Interviewer: The target is bacterial small ribosomal subunit protein uS5: MQRQQRGQRDRNRDREQESNEIESVVNIRRVAKTVAGGRRFTFNALMVVGDGDGRVGMGQGRAGEVPDAIRKGSSNAKRNMISVPRNGTTIPQQIVSKYDGAKVLLKPAAPGTGVRAGAAVRAVIEAAGIKDILTKSLGSANHTNIVRATLKGLQQMRALPERNPKGNSASKDEAPKDETLGDQTSDASQEEAQ

The starting nanobody, numbered sequentially along its chain, is: QVKLQESGGGLVQPGESLTLSCAVSVRLSNVLWHGWYRQAPGKQREMVASITRYGQPAYLDSVKGRFTVSRDNTKNTVKLQMNSLKPEDTAIYYCNALVNINGKRGFYWGQGTQVTVSS

Backbone model:
């Protein structure tokens, strides 16, 4: 068997990926398909892509091999990007967002807190360029629905006014009273932040 | 260039265990996804396990419950724990990774490690 041939096929796929985008693989699922002569497997890749600067999208791709599923899912995510509001390194306001049984709590956090999220929520948050946030998944563990709920919640937030470059850099006197909420325990879902 | 190196293969009896390791030449934070594949002689290559950067695993049905994939960022390795090995698990096992550094992505393969389960 010629091991070198595998490495060289991987190189041919790199041509499409020179971009400034943040790409994340949230989940890969195997899907069985019955065909003449037995069973074949295809893969579904759940992808999140963002610019790290307030634009983020999700997409799914299906193909016979994982690299192709990832490529298709990433392309789909890029076509469905949305703008999400931010307040500095965090989000403007607390929200609970729901989608098809998934329920996600998103809370603003002080600079330096980091991202406290399970895998699906974290993929969205990091791709959007949010550096400090507290989250909790309160419902279904379905990764696709969690990603959709997170995007929906981020999109529904009211943006804070853009700061004047020569204005009051310290004028966030209307900051939320509870900057460090005590409820950042992990939920029944799968993952703490990394 | 990104390099992957598998280790931990060998000859074992049915029911025994092996741990495969995949050492990666870049920080695991740049590796978005790992896949473990296997190929038996005369068979098509198949993915047996994968794990995302966030620790989300996926498994081939025939190995689910017996194999466990994990990431160790401090040792810069990805591991495949294989328990209750069967003769049909005999194959060359390959590590595969999706790496993205500064927006430039690529898929990379290791050279493989032989696992033989004899009876």
């Amino acid at each position: 068997m010629q091991r070198q041939q595998r490495g060289q096929r991987d190189r041919n796929r790199d041509r499409e990926q020179e971009s400034n985008e943040i790409e994340s693989v949230v989940n890969i699922r195997r899907v069985a398909k019955t065909v003449a002569g037995g069973r074949r497997f295809t893969f579904n890749a759940l992808m999140v892509v963002g610019d790290g600067d307030g634009r983020v999208g999700m997409g799914q791709g299906r193909a016979g091999e994982v690299p192709d599923a990832i490529r298709k899912g990433s392309s789909n995510a890029k076509r469905n990007m949305i703008s999400v509001p931010r307040n500095g390194t965090t989000i403007p306001q607390q929200i609970v967002s729901k989608y098809d049984g998934a329920k996600v709590l998103l809370k603003p956090a002080a600079p330096g807190t980091g991202v406290r999220a399970g895998a699906a929520v974290r993929a969205v948050i990091e791709a959007a360029g949010i550096k400090d946030i507290l989250t909790k998944s309160l419902g279904s563990a379905n990764h696709t629905n969690i990603v959709r709920a997170t995007l929906k919640g981020l999109q529904q937030m009211r943006a804070l006014p853009e700061r004047n470059p020569k204005g009051n850099s310290a004028s966030k006197d209307e900051a939320p009273k509870d900057e460090t909420l005590g409820d950042q325990t992990s939920d029944a879902s799968q993952e703490e932040a990394q | 260039q990104v390099k992957l190196q598998e280790s931990g293969g060998g000859l074992v009896q049915p029911g025994e265990s092996l741990t495969l390791s995949c050492a990666v030449s870049v920080r695991l934070s740049n590796v978005l996804w790992h896949g473990w594949y296997r190929q038996a002689p005369g068979k098509q290559r198949e993915m047996v396990a994968s794990i995302t950067r966030y620790g989300q695993p996926a498994y081939l049905d025939s190995v689910k419950g017996r194999f466990t994939v994990s990431r160790d960022n401090t040792k810069n390795t990805v591991k495949l724990q294989m328990n209750s090995l069967k003769p049909e698990d005999t194959a060359i096992y390959y590590c595969n990774a999706l790496v993205n550094i500064n927006g430039k992505r690529g898929f990379y393969w290791g050279q493989g490690t032989q696992v033989t389960v004899s009876s």

Designer: Every structure and outcome here is computed rather than measured, with each change judged from a predicted interface.

Interviewer: Does Gly55→Thr/Gly106→Met/Phe107→Trp push the binder's affinity up or down?

Designer: Down, in the prediction. In CDR3, Trp107 lies against target Pro67 and Ile70 just as Phe did, and positions 55 and 106 make no steady contact before or after. The binder shifts, but the contacts don't explain the loss.

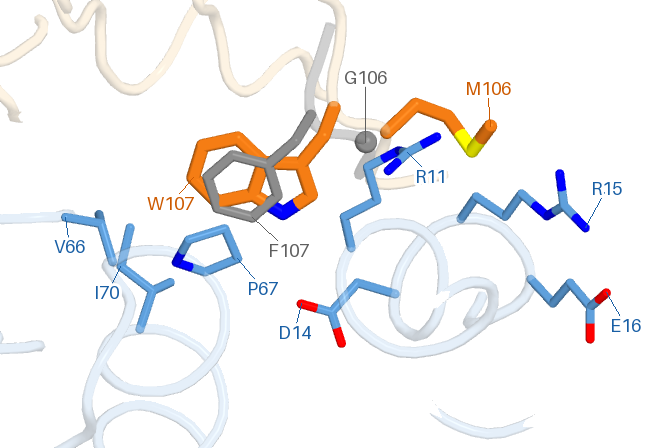
Phe107→Trp and Gly106→Met near target Pro67 and Ile70, with old side chains gray, new ones orange and target residues blue. Throughout, dashed lines are the polar contacts of just the one model drawn; a bond that most other predictions lack is treated as absent in the text.

Interviewer: Does Leu32→Lys/Gln56→Asn undermine what the template, our best design so far, does well?

Designer: Yes, predicted binding weakens. In CDR1, Leu32 rests on target Glu23, which Lys only grazes. In CDR2, Gln56 hydrogen-bonds to target His143, whereas the shorter Asn bonds to the target's Val26 backbone. Either lost contact could matter.

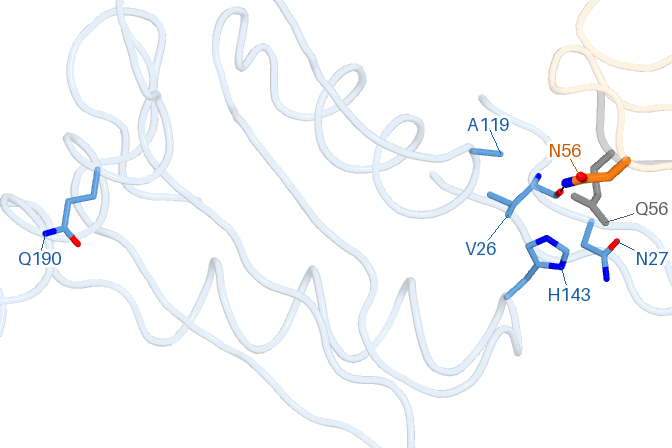
Gln56→Asn near target Val26 and His143.

Interviewer: Is Thr52→Phe/Asn102→Thr/Gly106→Lys a stronger binder than the template, or a weaker one?

Designer: A far weaker one, as modelled, with no reliable placement on the target. Thr52 in CDR2 sits against target Val25, while the other two positions contribute little contact. A bulky ring may crowd that target strand, but this is only an inference.

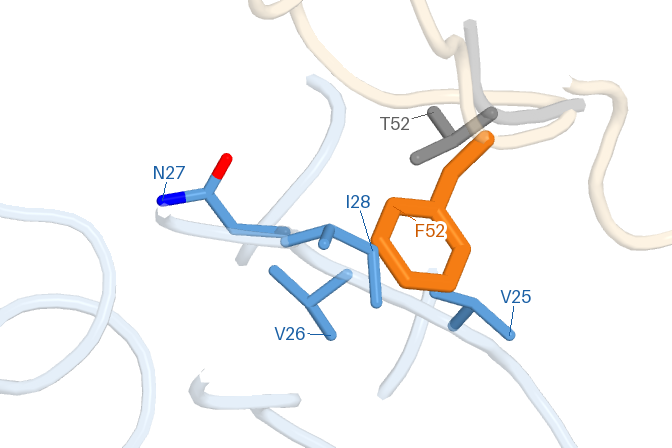
Thr52→Phe laid onto the earlier design's pose, beside target Val25 to Ile28.

Interviewer: Is Thr52→Asn/Leu98→Phe/Asn100→Val tolerated without loss of affinity?

Designer: Yes, and predicted affinity even improves, making this the template. Where Thr52 simply touches target Val25, Asn hydrogen-bonds to the backbone of Val25 and Val26; an amide suits a strand's exposed edge. In CDR3, Phe98 keeps Leu's contact with target Ile70 and also reaches Glu23 and Val25. Position 100 still only brushes target Glu23. Both gains plausibly help, though neither is isolated.

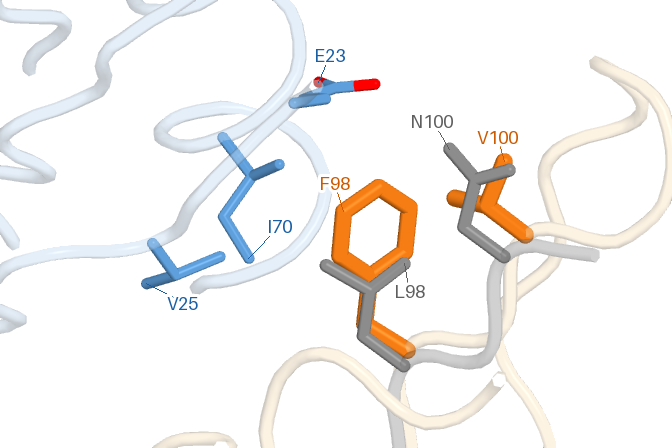
Leu98→Phe and Asn100→Val near target Glu23, Val25 and Ile70.

Interviewer: Which way does Leu32→Arg/Asn52→Glu/Arg105→Leu move affinity?

Designer: Sharply down, by the prediction, and no dependable pose emerges. Leu cannot reproduce Arg105's salt bridge to target Glu23, and Glu's side chain lacks the hydrogen-bond donor Asn52 offers the target strand. Either could contribute.

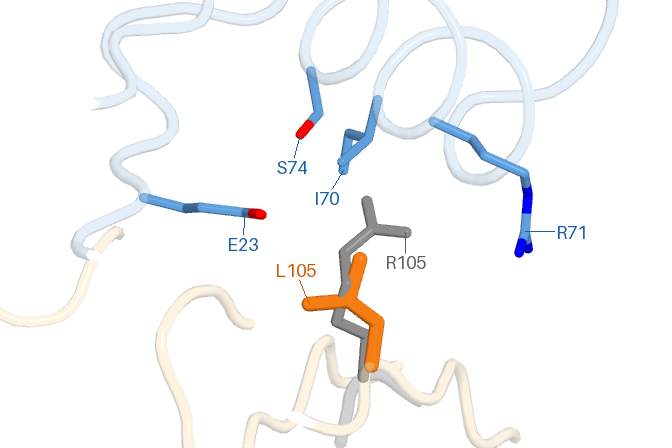
Arg105→Leu near target Glu23, Arg71 and Ser74.

Interviewer: Does Leu32→Phe/Tyr54→Met/Arg105→Lys undercut the template?

Designer: Yes, modelled binding falls a long way. Tyr54 in CDR2 hydrogen-bonds to target Ser24 and Glu126 and covers the helix residues Ala119, Arg122 and Ala123; Met keeps only Ala119. Yet Phe32 adds target Ser24, and Lys105 keeps the salt bridge and gains contacts, albeit near the target's positive Lys78. With the pose shifting too, the cause is unclear.

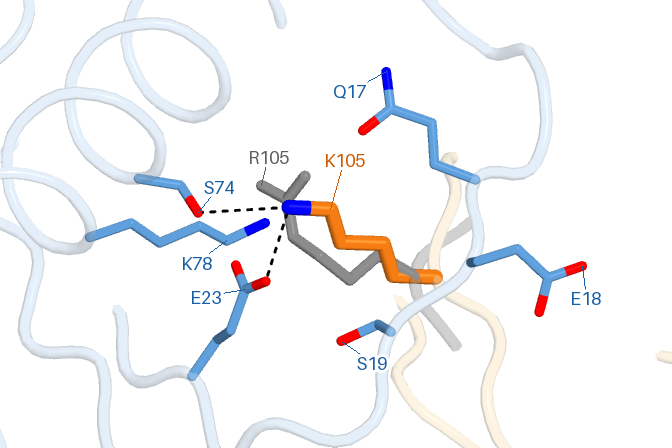
Arg105→Lys near target Gln17, Glu23 and Lys78, with the old binder laid onto the new pose.

Interviewer: Which better describes Asn52→Tyr/Gln56→Tyr/Gly103→Lys, stronger or weaker?

Designer: Weaker, as computed. Tyr52 trades the bonds to target Val25 and Val26 for bonds to Asn27 and Ile28, and position 56 loses its contact with target Ala119. Lys103 gains a backbone bond to target Ser19, but binder Trp33 slips off target Val25. The larger residue at 52 may displace the binder along the strand.

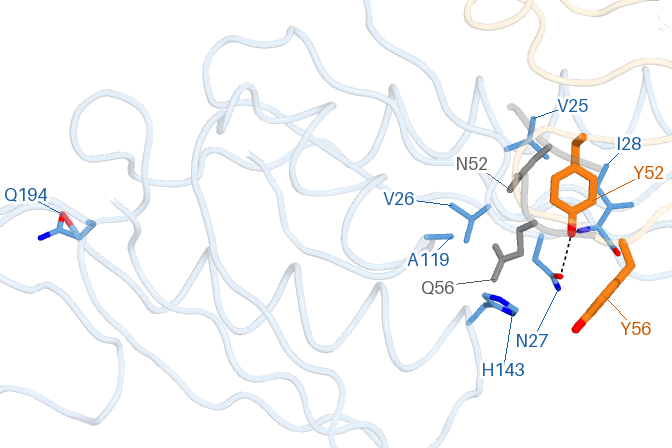
Asn52→Tyr and Gln56→Tyr near target Val25 to Ile28 and Ala119.

Interviewer: Can the binder take Asn52→Leu/Arg105→Tyr without losing affinity?

Designer: No, the predicted loss is large. Leu52 touches target Val25 and Ile28, but its side chain cannot hydrogen-bond. Tyr105 meets target Gln17 and gives up the salt bridge to Glu23. Two polar anchors go together, which probably explains the drop.

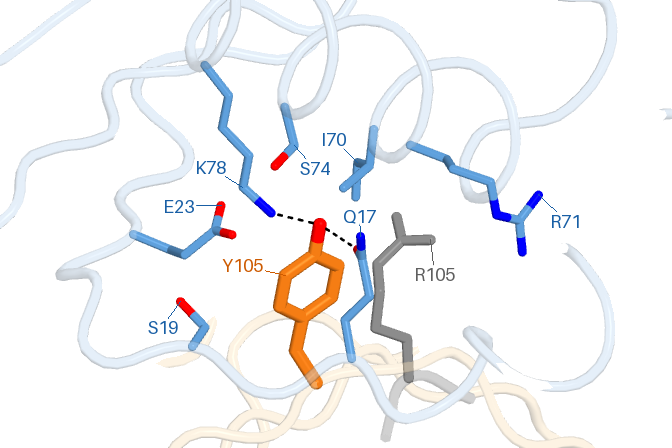
Arg105→Tyr near target Gln17 and Glu23.

Interviewer: I'd welcome your opinion on whether Tyr54→Trp/Phe107→Leu raises or lowers affinity.

Designer: It lowers predicted affinity greatly, leaving no trustworthy pose. In the template, both rings lie on target helices, Tyr54 around Ala119 and Phe107 on Pro67 and Ile70. Trp may be too bulky, or Leu a poor substitute for a flat ring.

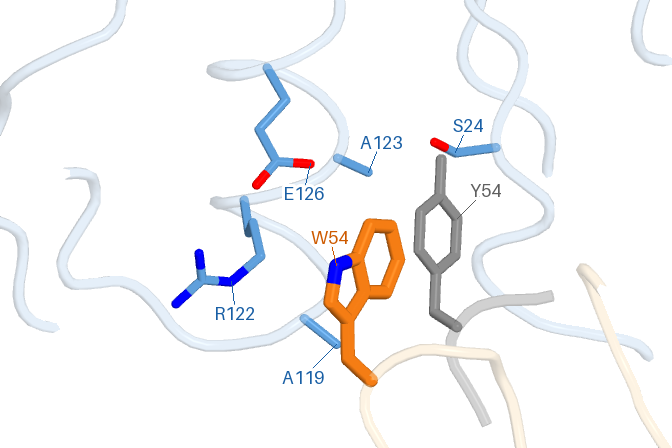
Tyr54→Trp near target Ser24, Ala119, Arg122 and Glu126.

Interviewer: Does Leu32→Lys/Gln56→Leu undermine the template?

Designer: Yes, severely, in the prediction. Lys32 again loosens the contact with target Glu23, while Leu56 keeps target Ala119 and adds Val26 and His143. The binder shifts, but these contacts don't account for so large a fall.

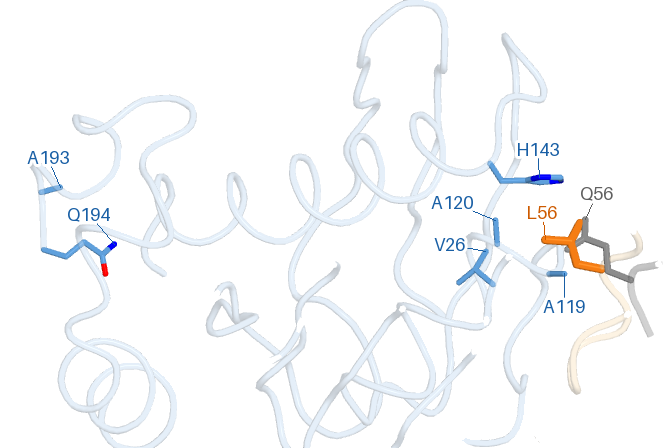
Gln56→Leu near target Val26, Ala119 and His143.

Interviewer: Does Gln56→Asn/Ala58→Leu make a stronger binder or a weaker one?

Designer: A stronger one, as modelled, and it becomes the template. Ala58 in CDR2 has no steady contact, whereas Leu reaches the hydrophobic target strand residues Ile28 and Phe43. Position 56 exchanges target Ala119 for a hydrogen bond to Asn27, and binder Met47 gains a backbone bond to target Arg30. Since Asn56 also appears in a losing round, I suspect Leu58 matters more.

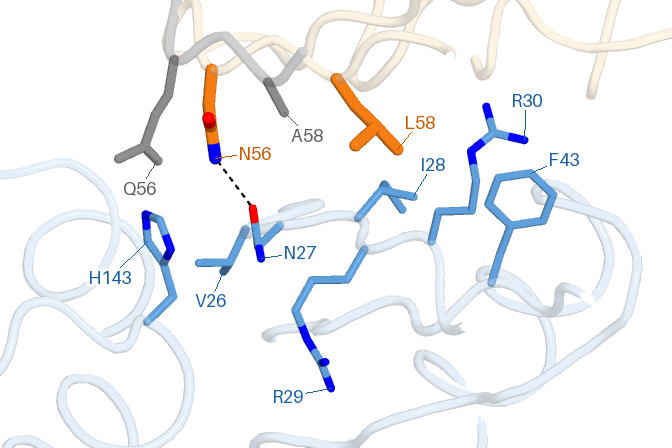
Gln56→Asn and Ala58→Leu near target Asn27, Ile28 and Phe43.

Interviewer: Is Leu58→Lys/Lys104→Arg/Phe107→Thr tolerated?

Designer: No, much of the predicted affinity is lost, and the pose is uncertain. Lys58 would bring a charge to target Ile28 and Phe43, and Thr107 is probably too small to cover target Pro67, Ile70 and Arg71. Position 104 has no steady contact to lose.

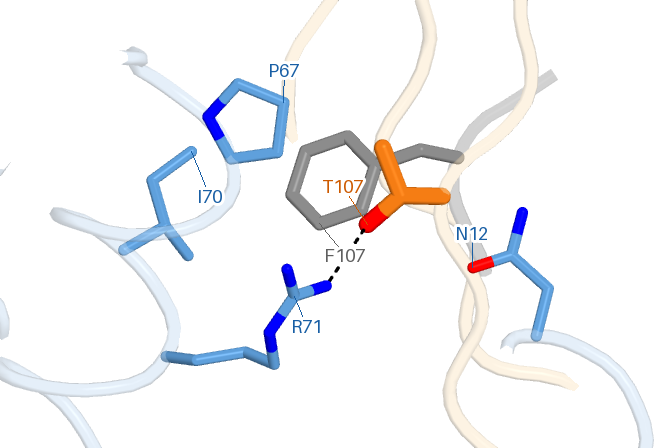
Phe107→Thr near target Pro67, Ile70 and Arg71.

Interviewer: Does Arg53→Leu/Ile101→Pro/Arg105→Gly send affinity up or down?

Designer: Far down, by the prediction. Gly105 cannot form the salt bridge to target Glu23, a likely cost. Arg53 only skims the target and position 101 makes no steady contact, although Pro and Gly could also alter the shape of CDR3.

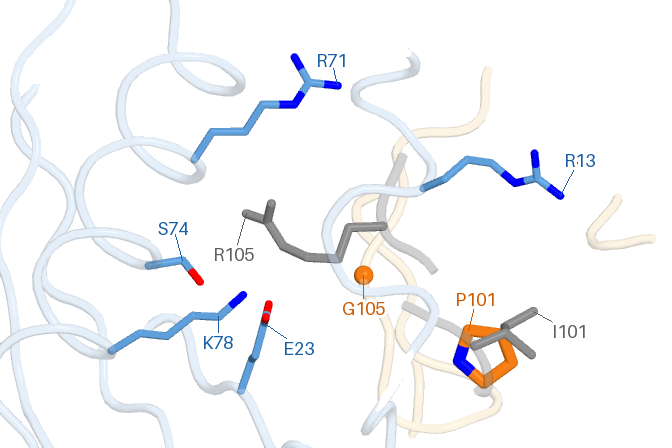
Arg105→Gly and Ile101→Pro, with target Glu23, Ser74 and Lys78.

Interviewer: Does Leu32→Lys/His34→Val/Arg53→Gly undermine what the template does well?

Designer: No, it builds on it, improving predicted binding and becoming the template. The changed residues don't explain why: Lys32 only grazes target Glu23, and Val34 and Gly53 have no steady contact. Elsewhere, binder Asn52 settles against target Val25, Tyr54 against target Ser24, and Gly103 forms a backbone bond with target Ser19, while Phe98 loses target Glu23. Perhaps the changes let the loops seat better.

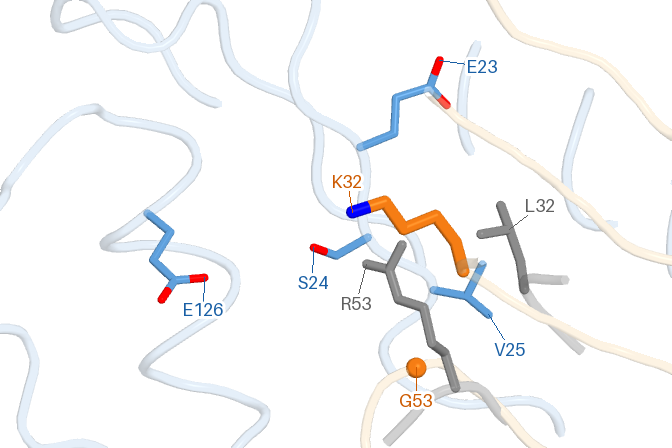
Leu32→Lys and Arg53→Gly near target Glu23, Ser24 and Glu126.

Interviewer: Is Leu58→Phe/Tyr59→Trp/Phe107→Asn stronger or weaker than that template?

Designer: Much weaker, as computed. Phe58 meets target Arg30 instead of Ile28 and Phe43, and Trp59 loses a faint contact with Arg30. Asn107 keeps target Pro67 but lets go of Ile70 and Arg71. Uncovering two hydrophobic patches is a likely cause, and binder Lys104 also loses a salt bridge to target Glu16.

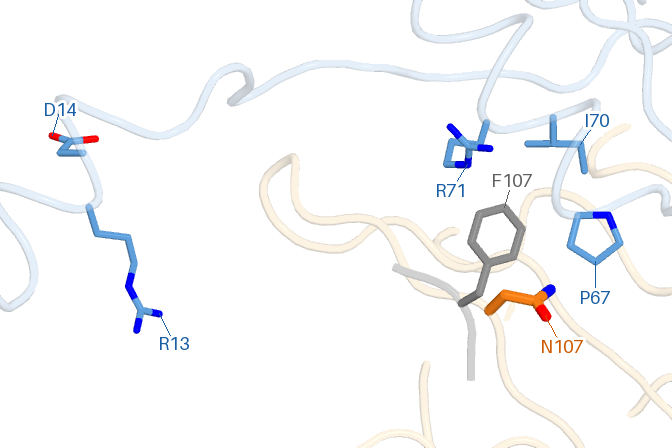
Phe107→Asn near target Pro67, Ile70 and Arg71.

Interviewer: Is Tyr54→Val/Asn56→Ser/Lys104→Ala tolerated without loss of affinity?

Designer: Yes, with predicted affinity about unchanged, so the template stays. Val54 retains only target Ala119, Ser56 drops already faint contacts, and Ala104 loses the salt bridge to target Glu16. Those interactions appear dispensable, unless the shifted pose compensates.

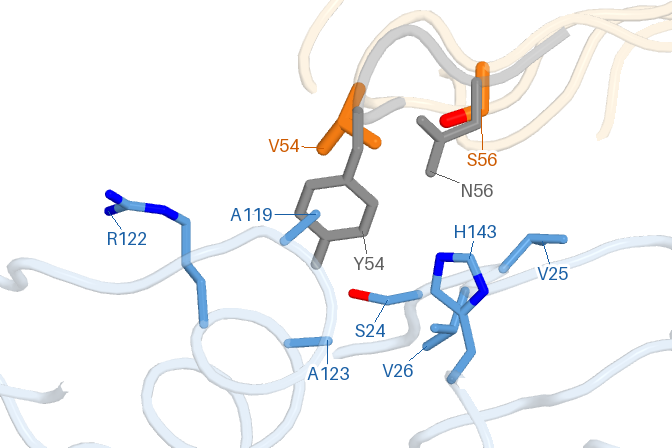
Tyr54→Val and Asn56→Ser near target Ser24, Ala119 and His143.

Interviewer: Does Tyr54→Asp/Lys104→Tyr/Gly106→Asp push affinity up or down?

Designer: Neither direction, the prediction suggests, and the template is kept. Asp54 holds only target Ala119, Tyr104 swaps the salt bridge for a brush with target Glu18, and Asp106 has no steady partner. Again, neither the ring at 54 nor the charge at 104 seems essential.

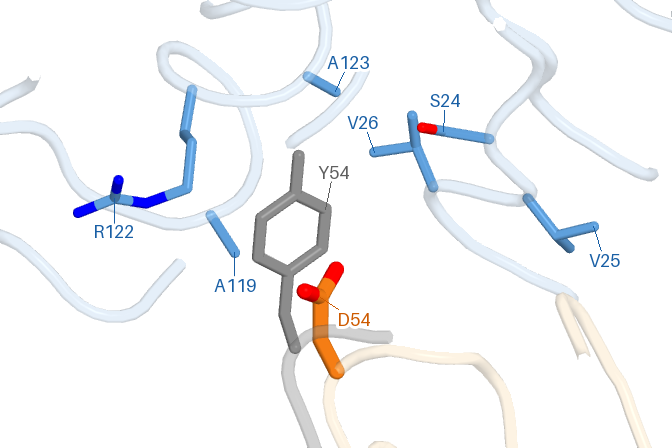
Tyr54→Asp near target Ser24, Ala119 and Arg122.

Interviewer: Does Tyr54→Phe/Asn56→Leu/Tyr59→Arg set the template back?

Designer: No, it keeps pace in predicted binding, without replacing the template. Lacking the hydroxyl, Phe54 loses the hydrogen bond to target Ser24 but still rests on Ser24, Ala119 and Ala123. Leu56 picks up target Asn27, and Arg59 makes no steady contact.

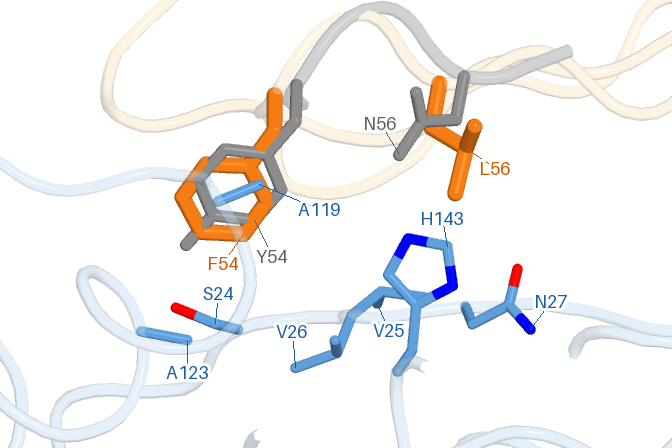
Tyr54→Phe and Asn56→Leu near target Ser24, Asn27 and Ala119.

Interviewer: Which design comes out best overall?

Designer: The one carrying Leu32→Lys/His34→Val/Thr52→Asn/Arg53→Gly/Gln56→Asn/Ala58→Leu/Leu98→Phe/Asn100→Val. It has a confidently modelled interface and is predicted to bind far better than the start: QVKLQESGGGLVQPGESLTLSCAVSVRLSNVKWVGWYRQAPGKQREMVASINGYGNPLYLDSVKGRFTVSRDNTKNTVKLQMNSLKPEDTAIYYCNAFVVINGKRGFYWGQGTQVTVSS

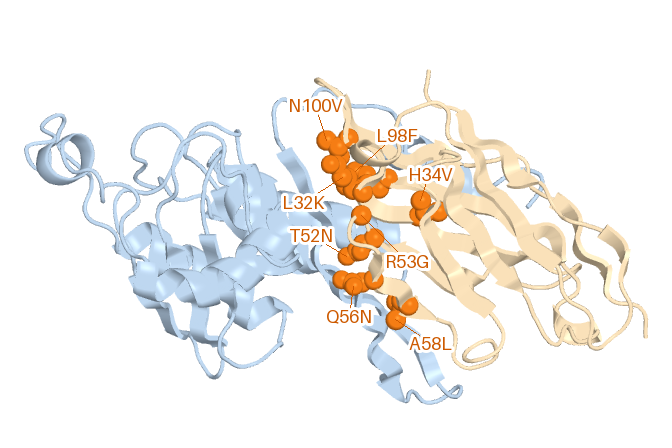
The final complex, with the target pale blue, the binder pale orange and side chains that differ from the start as orange spheres.

Interviewer: What does this target want from a binder?

Designer: The predictions favor hydrophobic cover over its strands and the neighboring helix: binder Trp33 and Phe98 on target Val25 and Ile70, Leu58 on target Ile28 and Phe43, and Phe107 on target Pro67, Ile70 and Arg71. They also favor two polar anchors, the small amide of Asn52 on the target's Val25 and Val26 backbone, and Arg105 paired with target Glu23. Binder positions 54, 56 and 104 accept varied side chains in the best design.

They argue against bulky or acidic residues at 52, Lys or Phe at 58, and replacing Arg105 or Phe107, even with close relatives. Because every round combines changes, each of these preferences remains an inference.